The target is an HTH APSES-type domain-containing protein from Agaricomycetes.

Target sequence: MSAQPSEQSTSGPRFRPYASPNHHVTKGRYITSNDPRGYIPVYEYPLNGQWIMLDMDDGYVLWTGIWKALGNNKADIVKIVDSQPDLAPRLRRVRGGYLKIQGTWMPYEIALRLARRVAWPIRHDLVPLFG

Starting nanobody binder, numbered sequentially: QVQLVESGGGLVQPGGSLRLSCAASGFNIRYYALSWVRQAPGEGFEWVSSINVIDTTYDGDSAKGRFTTSRDDAKNTLYLQMSNLQPEDTGVYYCATGRRFRDPSGFDSWGQGTQVTVSS

Here is the predicted structure of the unmutated complex.
């Protein structure tokens, strides 16, 4: 008896990385009490000593990874985020669990639009995430 | 030092158009929300519009349908394209930035303003 495909092919978007010859994307699953699921399931790859992460379920992107991969520090993220009270409620802050998942997570569309404005120097290294 | 300098104001007839500019120096506008605010003679400040860090624009009631806010990161300049101007649009127009937008009491840096006068 074949498995019911509808559970693995349910309607609605599933977020998947784009193919890239320069980056090897792997899967990860990170236990944390800072998420209602008890864990964060990701596609991930290293960049400039940091981790680029895409949440498999809802497409949230670890902005802290991108920002630090640009060579920036955490204080600059606070200045950008704190000046945007209309965006702050849509962000997910992870402060516990594995260090590599800690930071500010953004909806995919917000992360894409912000990256176009402030992450252009590494745009070719963000192909697995944004194409 | 942070500086915002508005220009492009002037005298225009009702129904006319103006494009205001706000040249920024001392910081990179790419990373900040920016706002237009105006003050009519004898009135308090009225929020006109804002643009956030992902280029989403927000318009006050006075701006909807008539004014367009934009910016050019390469020129470090914010713009307000105004059309169909009416006498009630007369006032001094300022650009501003700060930790809050839409609320003028929350802005940290302001320009000196540019006068817009709409009269026949």
């Amino acid at each position: 008896m074949s498995a019911q495909p509808s559970e693995q092919s349910t309607s609605g978007p599933r977020f998947r990385p784009y193919a890239s010859p320069n980056h090897h994307v792997t899967k990860g699953r990170y236990i944390t009490s800072n998420d209602p699921r008890g864990y964060i399931p990701v596609y991930e790859y290293p960049l400039n000593g940091q981790w680029i992460m895409l949440d498999m379920d809802d497409g949230y992107v670890l902005w802290t990874g991108i920002w630090k991969a640009l060579g920036n520090n955490k204080a600059d993220i606070v200045k950008i985020v704190d000046s945007q009270p209309d965006l702050a409620p849509r962000l997910r802050r992870v402060r516990g669990g594995y260090l590599k998942i800690q930071g500010t997570w953004m909806p995919y569309e917000i992360a894409l639009r912000l990256a176009r404005r402030v992450a252009w120097p590494i745009r070719h290294d963000l192909v697995p995430l944004f194409g | 030092q942070v500086q915002l300098v508005e220009s492009g104001g002037g005298l225009v007839q009702p129904g006319g158009s103006l494009r205001l500019s706000c040249a920024a120096s001392g910081f990179n506008i790419r990373y900040y929300a920016l706002s237009w605010v105006r003050q009519a003679p004898g009135e308090g400040f009225e929020w006109v519009s804002s643009i956030n860090v992902i280029d989403t624009t927000y318009d006050g009631d006075s701006a909807k349908g008539r004014f367009t806010t934009s910016r050019d990161d390469a020129k470090n300049t914010l713009y307000l394209q105004m059309s169909n101007l009416q006498p009630e649009d007369t006032g001094v127009y300022y650009c501003a930035t700060g930790r809050r937008f839409r609320d003028p009491s929350g802005f940290d840096s302001w320009g000196q303003g540019t006068q817009v006068t709409v009269s026949s």

Every structure and outcome here reflects a computed view of the interface, not a laboratory measurement.

Where is a variant with Arg99 to Tyr and Phe101 to Ile predicted to land relative to the starting design? In the binder's CDR3, Arg99 grazes the target's Asp82 and Ser83, and Phe101 rests against its Pro85. The variant lands below, so the start remains the running best. No reliable pose emerges. Losing a positive charge near Asp82 may hurt, but the two effects cannot be separated.

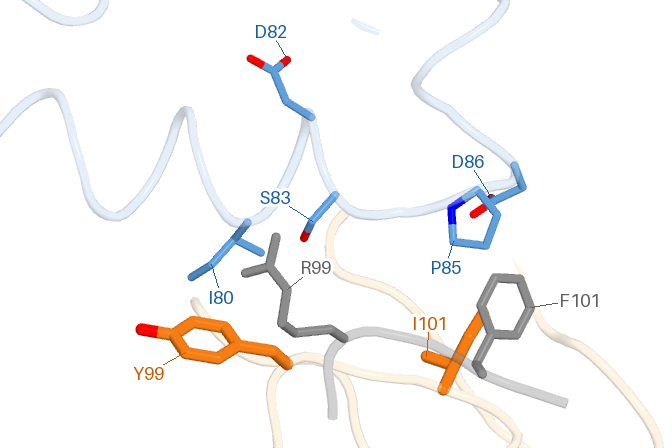
Arg99 to Tyr and Phe101 to Ile near the target's Asp82, Ser83 and Pro85, with old side chains gray, new ones orange and target residues blue. Here and below, any dashes link polar atoms that lie close in one sampled model; the discussion ignores those that don't recur across predictions.

Is a variant with Arg30 to Ser and Gly106 to Ala worth synthesizing for tighter binding? Arg30 in CDR1 hydrogen-bonds with the target's Arg117 and lies against it and Val118, while Gly106 in CDR3 makes no lasting contact. No, it is predicted to bind worse and is dropped. Its placement is uncertain; serine may be too short to cover the same surface, or alanine may constrain CDR3.

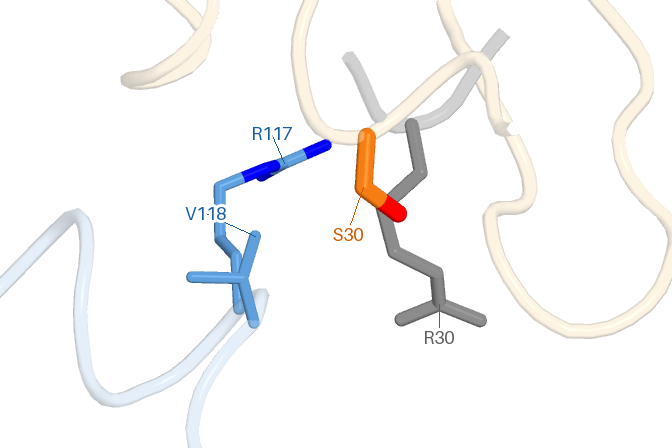
Arg30 to Ser beside the target's Arg117 and Val118.

What happens to predicted binding with Tyr32 to Asn and Thr56 to Glu? Tyr32 in CDR1 brushes the target's Lys79 and Gln84, and Thr56 in CDR2 hydrogen-bonds to its Arg113. Predicted binding improves, and this becomes the running best. Asn32 has no steady partner, while Glu56 forms a salt bridge with the target's Arg90. That pairing plausibly outweighs repulsion from the target's nearby Asp86, though Asn32 may also contribute.

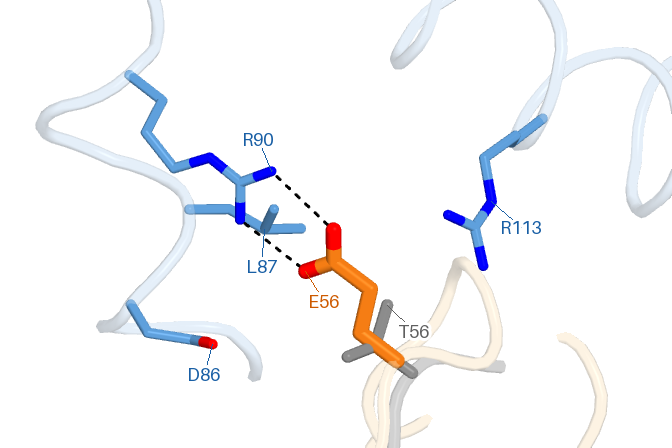
Thr56 to Glu among the target's Asp86, Arg90 and Arg113.

Could Glu56 to Arg and Arg100 to Lys strengthen binding? Glu56 pairs with the target's Arg90 near Asp86, and Arg100 in CDR3 only skims its Pro85. No, predicted binding falls sharply, and both substitutions are discarded. The model finds no convincing arrangement. Charge reversal is the likelier cause, since it would put a positive side chain by the target's Arg90 and Arg113.

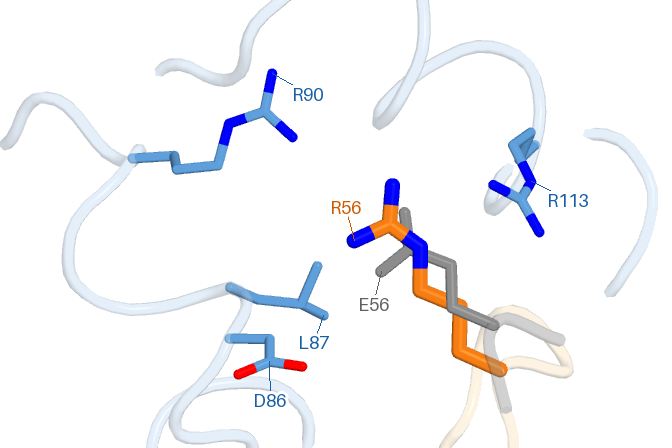
Glu56 to Arg near the target's Asp86, Arg90 and Arg113.

True or false: Ala33 to Thr with Val53 to His would cost the binder some binding. Ala33 in CDR1 lightly touches the target's Gln84. Val53 in CDR2 nestles against the target's Ile80, Gln84 and Leu114, and its backbone hydrogen-bonds to Arg117. True, the predicted loss is large, and the running best stands. With no dependable pose, one can only infer that a bulky, polar histidine suits this snug, largely nonpolar site poorly.

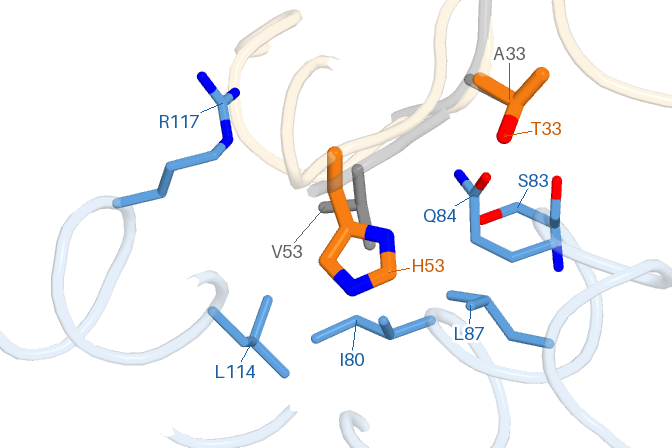
Val53 to His and Ala33 to Thr, overlaid on the earlier pose near the target's Ile80, Gln84 and Leu114.

Do Arg30 to Tyr and Asp55 to Gly reduce predicted affinity? Both old residues lie against the target's Arg117, Arg30 with hydrogen bonds and Asp55, in CDR2, with a salt bridge. Yes, predicted affinity drops greatly, and neither is kept. The variant has no well-defined pose. Disturbing two partners of Arg117 at once may be too much, and glycine could also loosen CDR2.

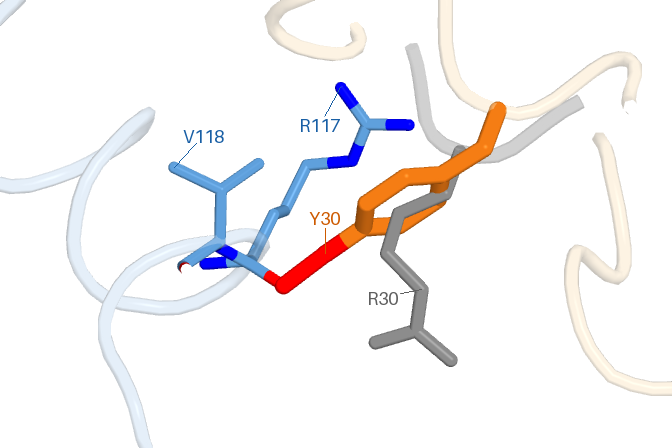
Arg30 to Tyr beside the target's Arg117 and Val118.

Where does the variant with Ile29 to Gly and Asp55 to Asn land relative to the running best? Ile29 in CDR1 just reaches the target's Arg117, with which Asp55 forms its salt bridge. It is predicted to land above, and both substitutions carry forward. Gly29 has no steady contact and Asn55 only grazes Arg117, so that bridge appears dispensable. The binder's Phe27 now settles against the target's Trp67, Asp76 and Ile80, perhaps because glycine lets CDR1 rearrange. Elsewhere, Glu56 is no longer close to the target's Asp86, and Ile54 loses touch with its Leu87.

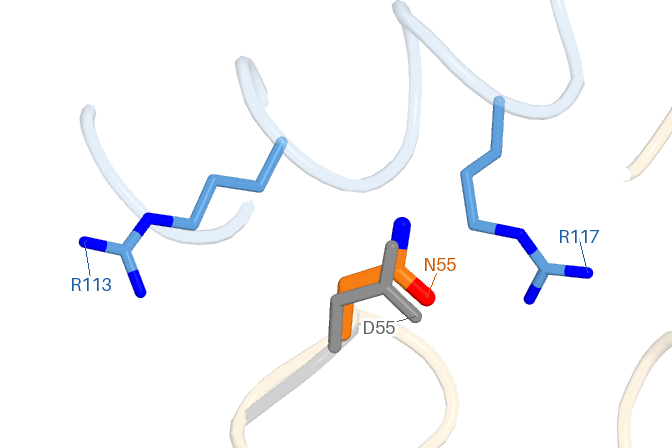
Asp55 to Asn near the target's Arg113 and Arg117.

Is a variant with Tyr31 to Ile and Arg102 to Met worth making? Tyr31 in CDR1 covers the target's Trp67, Ile80 and Val118, with a backbone hydrogen bond to Gln84, and Arg102 in CDR3 forms a salt bridge with its Asp86. No, it is predicted to bind far worse and is set aside. Ile31 reaches only the target's Arg117 and Val118, Met102 has no lasting partner, and the binder's Phe27 loses its packing. Glu56 also returns near Asp86. Renewed contacts from the binder's Asn52 to Asp86 and Ile54 to Leu87 apparently cannot offset the lost aromatic cover and charge pair.

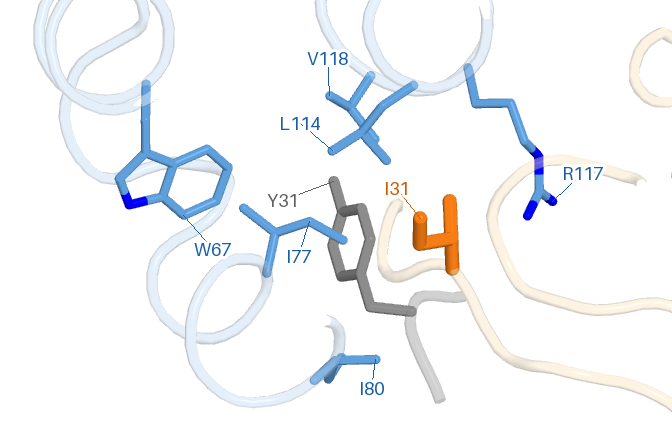
Tyr31 to Ile among the target's Trp67, Ile80, Arg117 and Val118.

What happens to binding with Arg30 to Asn and Ile54 to Trp? Arg30 hydrogen-bonds with the target's Arg117 despite their like charges, and Ile54 in CDR2 sits against its Ile110, Arg113 and Leu114. Predicted binding gets much weaker, leaving the running best unchanged. The binder docks differently: Asn30 makes a backbone hydrogen bond to the target's Tyr18, and Trp54 lies on its Ala115, Arg116, Ala119, Trp120 and Arg123. Tryptophan may be too large for the original site.

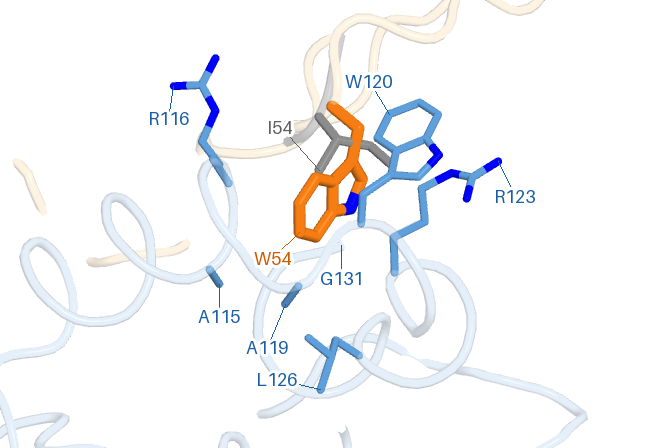
Ile54 to Trp near the target's Arg116, Trp120 and Arg123, with the old binder overlaid on the new pose.

Could Ile54 to Gly and Arg100 to Lys boost binding? Ile54 fills the space by the target's Ile110, Arg113 and Leu114, while Arg100 has only a glancing contact with its Pro85. No, a steep decline is predicted, and the pair is rejected. No trustworthy pose is found. Glycine would leave that space empty, so together with the tryptophan result this suggests a need for a medium-sized nonpolar side chain.

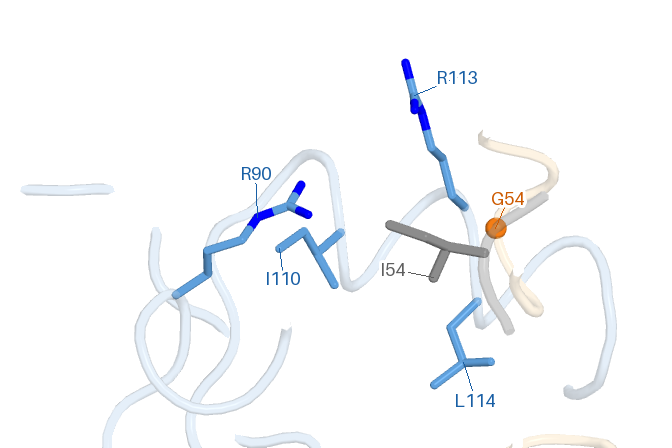
Ile54 to Gly, overlaid on the earlier pose near the target's Ile110, Arg113 and Leu114.

True or false: Asn28 to Arg with Phe101 to Ser would cost some binding. Asn28 in CDR1 brushes the target's Lys79, and Phe101 leans on its Pro85. False, a gain is predicted, making this the running best. Arg28 has no steady contact, Ser101 still meets Pro85, and the binder's Arg99 gains a salt bridge with the target's Asp82. The smaller serine may let CDR3 settle closer, although this step does not isolate it.

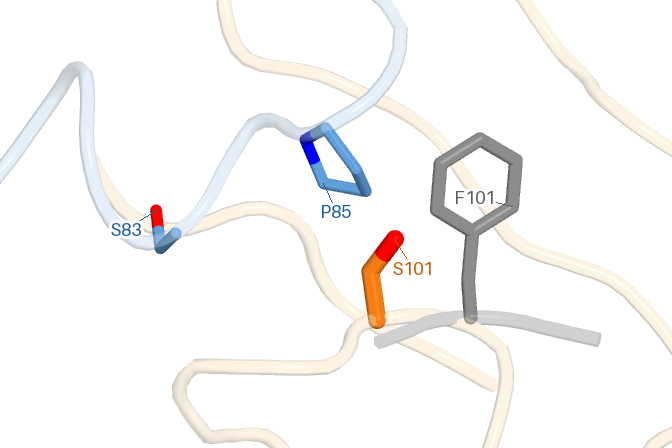
Phe101 to Ser beside the target's Ser83 and Pro85.

Do Val53 to Thr and Tyr58 to Leu lower predicted affinity? Val53 sits against the target's Ile80, Gln84 and Leu114, with backbone hydrogen bonds to Gln84 and Arg117, and Tyr58 in CDR2 rests on its Asp86. Yes, the predicted drop is large, so neither carries forward. The pose is unresolved. Threonine matches valine's shape but brings a hydroxyl to a greasy surface, which may matter, as may the loss of the tyrosine ring.

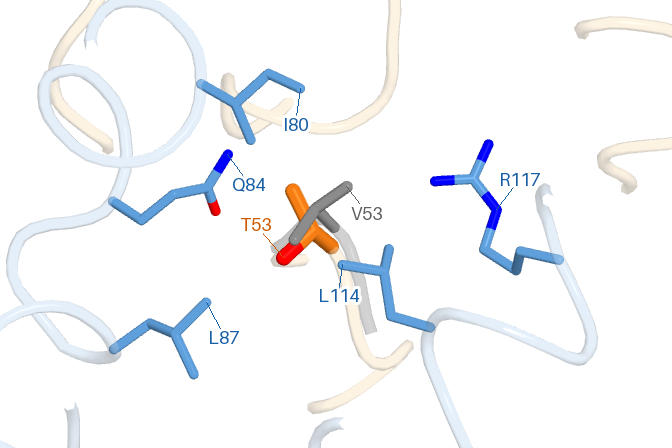
Val53 to Thr, overlaid on the earlier pose near the target's Ile80, Gln84 and Leu114.

Where does Arg30 to Gln with Val53 to Pro land against the running best? Arg30 makes a backbone hydrogen bond to the target's Arg117, and Val53 holds its place by Ile80, Gln84 and Leu114. It is predicted to land far below and is dropped. Gln30 keeps the bond. Pro53 trades the target's Leu114 for Leu87 and loses the backbone bond to Gln84, plausibly because proline has no amide hydrogen to donate. Also gone are the binder's Tyr31 bond to Gln84, Asn32 contact with Ser83 and Arg99 bridge to Asp82.

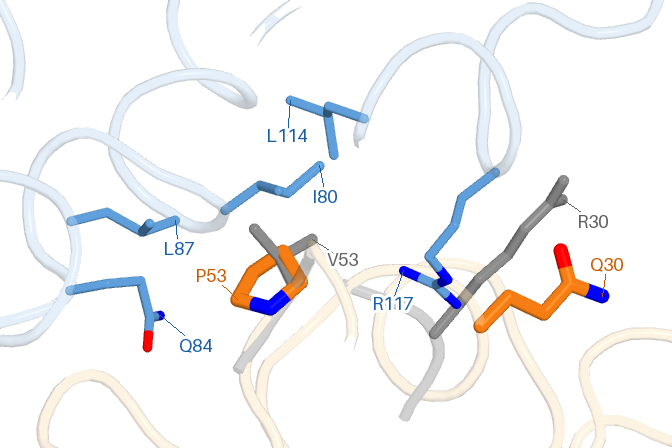
Val53 to Pro and Arg30 to Gln near the target's Gln84, Leu87, Leu114 and Arg117.

Does a variant with Val53 to Phe and Glu56 to Tyr merit synthesis? Val53 fits against the target's Ile80, Gln84 and Leu114, and Glu56 by now bridges to both its Arg90 and Arg113. No, much weaker binding is expected, and the running best stays. The model cannot place the variant with confidence. Phenylalanine probably crowds the valine site, while tyrosine gives up the charge that suits the arginines.

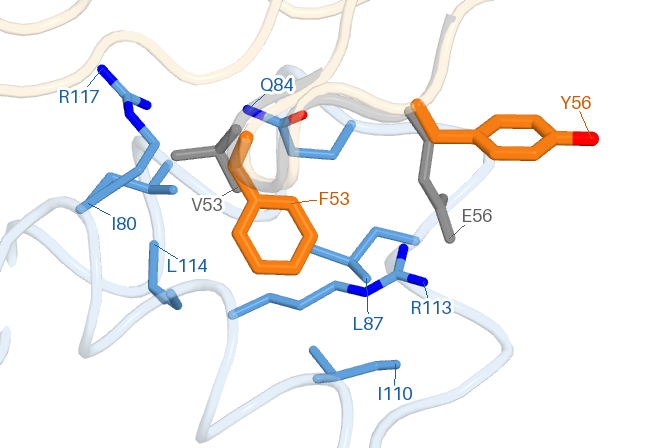
Val53 to Phe and Glu56 to Tyr, overlaid on the earlier pose near the target's Ile80, Arg113 and Leu114.

What happens to binding if Val53 to Phe is paired with Gly98 to Glu? Val53 has the same neighbors, and Gly98 in CDR3 skims the target's Ser83. Predicted binding weakens greatly, and the pair is discarded. Again there is no credible pose. Crowding by phenylalanine would explain both steps that contain it, though glutamate could add its own clash near Ser83.

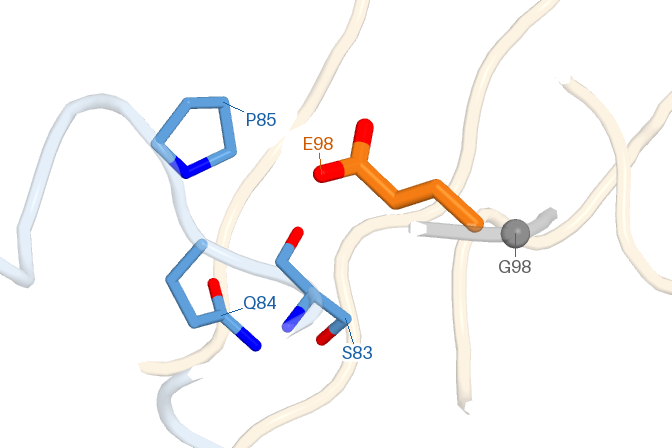
Gly98 to Glu, overlaid on the earlier pose near the target's Ser83, Gln84 and Pro85.

The overall best design carries Asn28 to Arg, Ile29 to Gly, Tyr32 to Asn, Asp55 to Asn, Thr56 to Glu and Phe101 to Ser. It is predicted to bind far better than the start, with a confidently modelled interface.

Its sequence: QVQLVESGGGLVQPGGSLRLSCAASGFRGRYNALSWVRQAPGEGFEWVSSINVINETYDGDSAKGRFTTSRDDAKNTLYLQMSNLQPEDTGVYYCATGRRSRDPSGFDSWGQGTQVTVSS

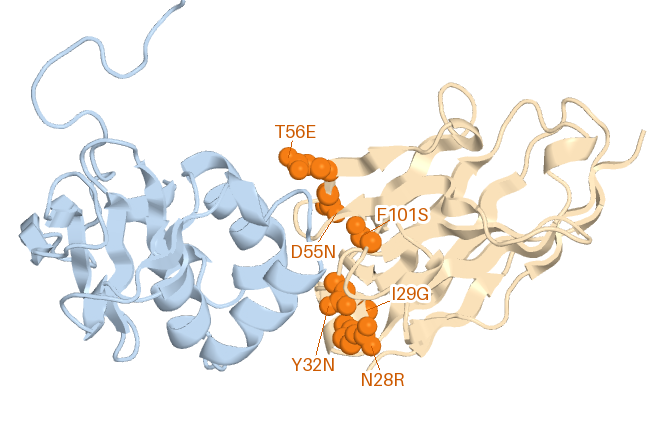
The whole final complex, with the target pale blue, the binder pale orange and side chains that differ from the start as orange spheres.

The predictions favor a binder that covers the target's nonpolar helical surface with closely fitted side chains. Aromatic rings at binder positions 27 and 31 lie on the target's Trp67 and Ile80. Valine at 53 fits by its Ile80 and Leu114, with backbone bonds to Gln84 and Arg117, and isoleucine at 54 fits by its Ile110 and Leu114.

Around this core, they favor complementary charges: glutamate at binder position 56 for the target's Arg90 and Arg113, and arginines at 99 and 102 for its Asp82 and Asp86. The binder's Arg30 and framework Asp73 engage the target's Arg117, while neutral asparagine suffices at 55 and a small serine at 101.

Since substitutions came in pairs, individual blame is inferred, but the predictions argue against bulky, polar or proline residues at binder position 53, very large or absent side chains at 54, removing the negative charge at 56, and replacing Arg30 or Tyr31.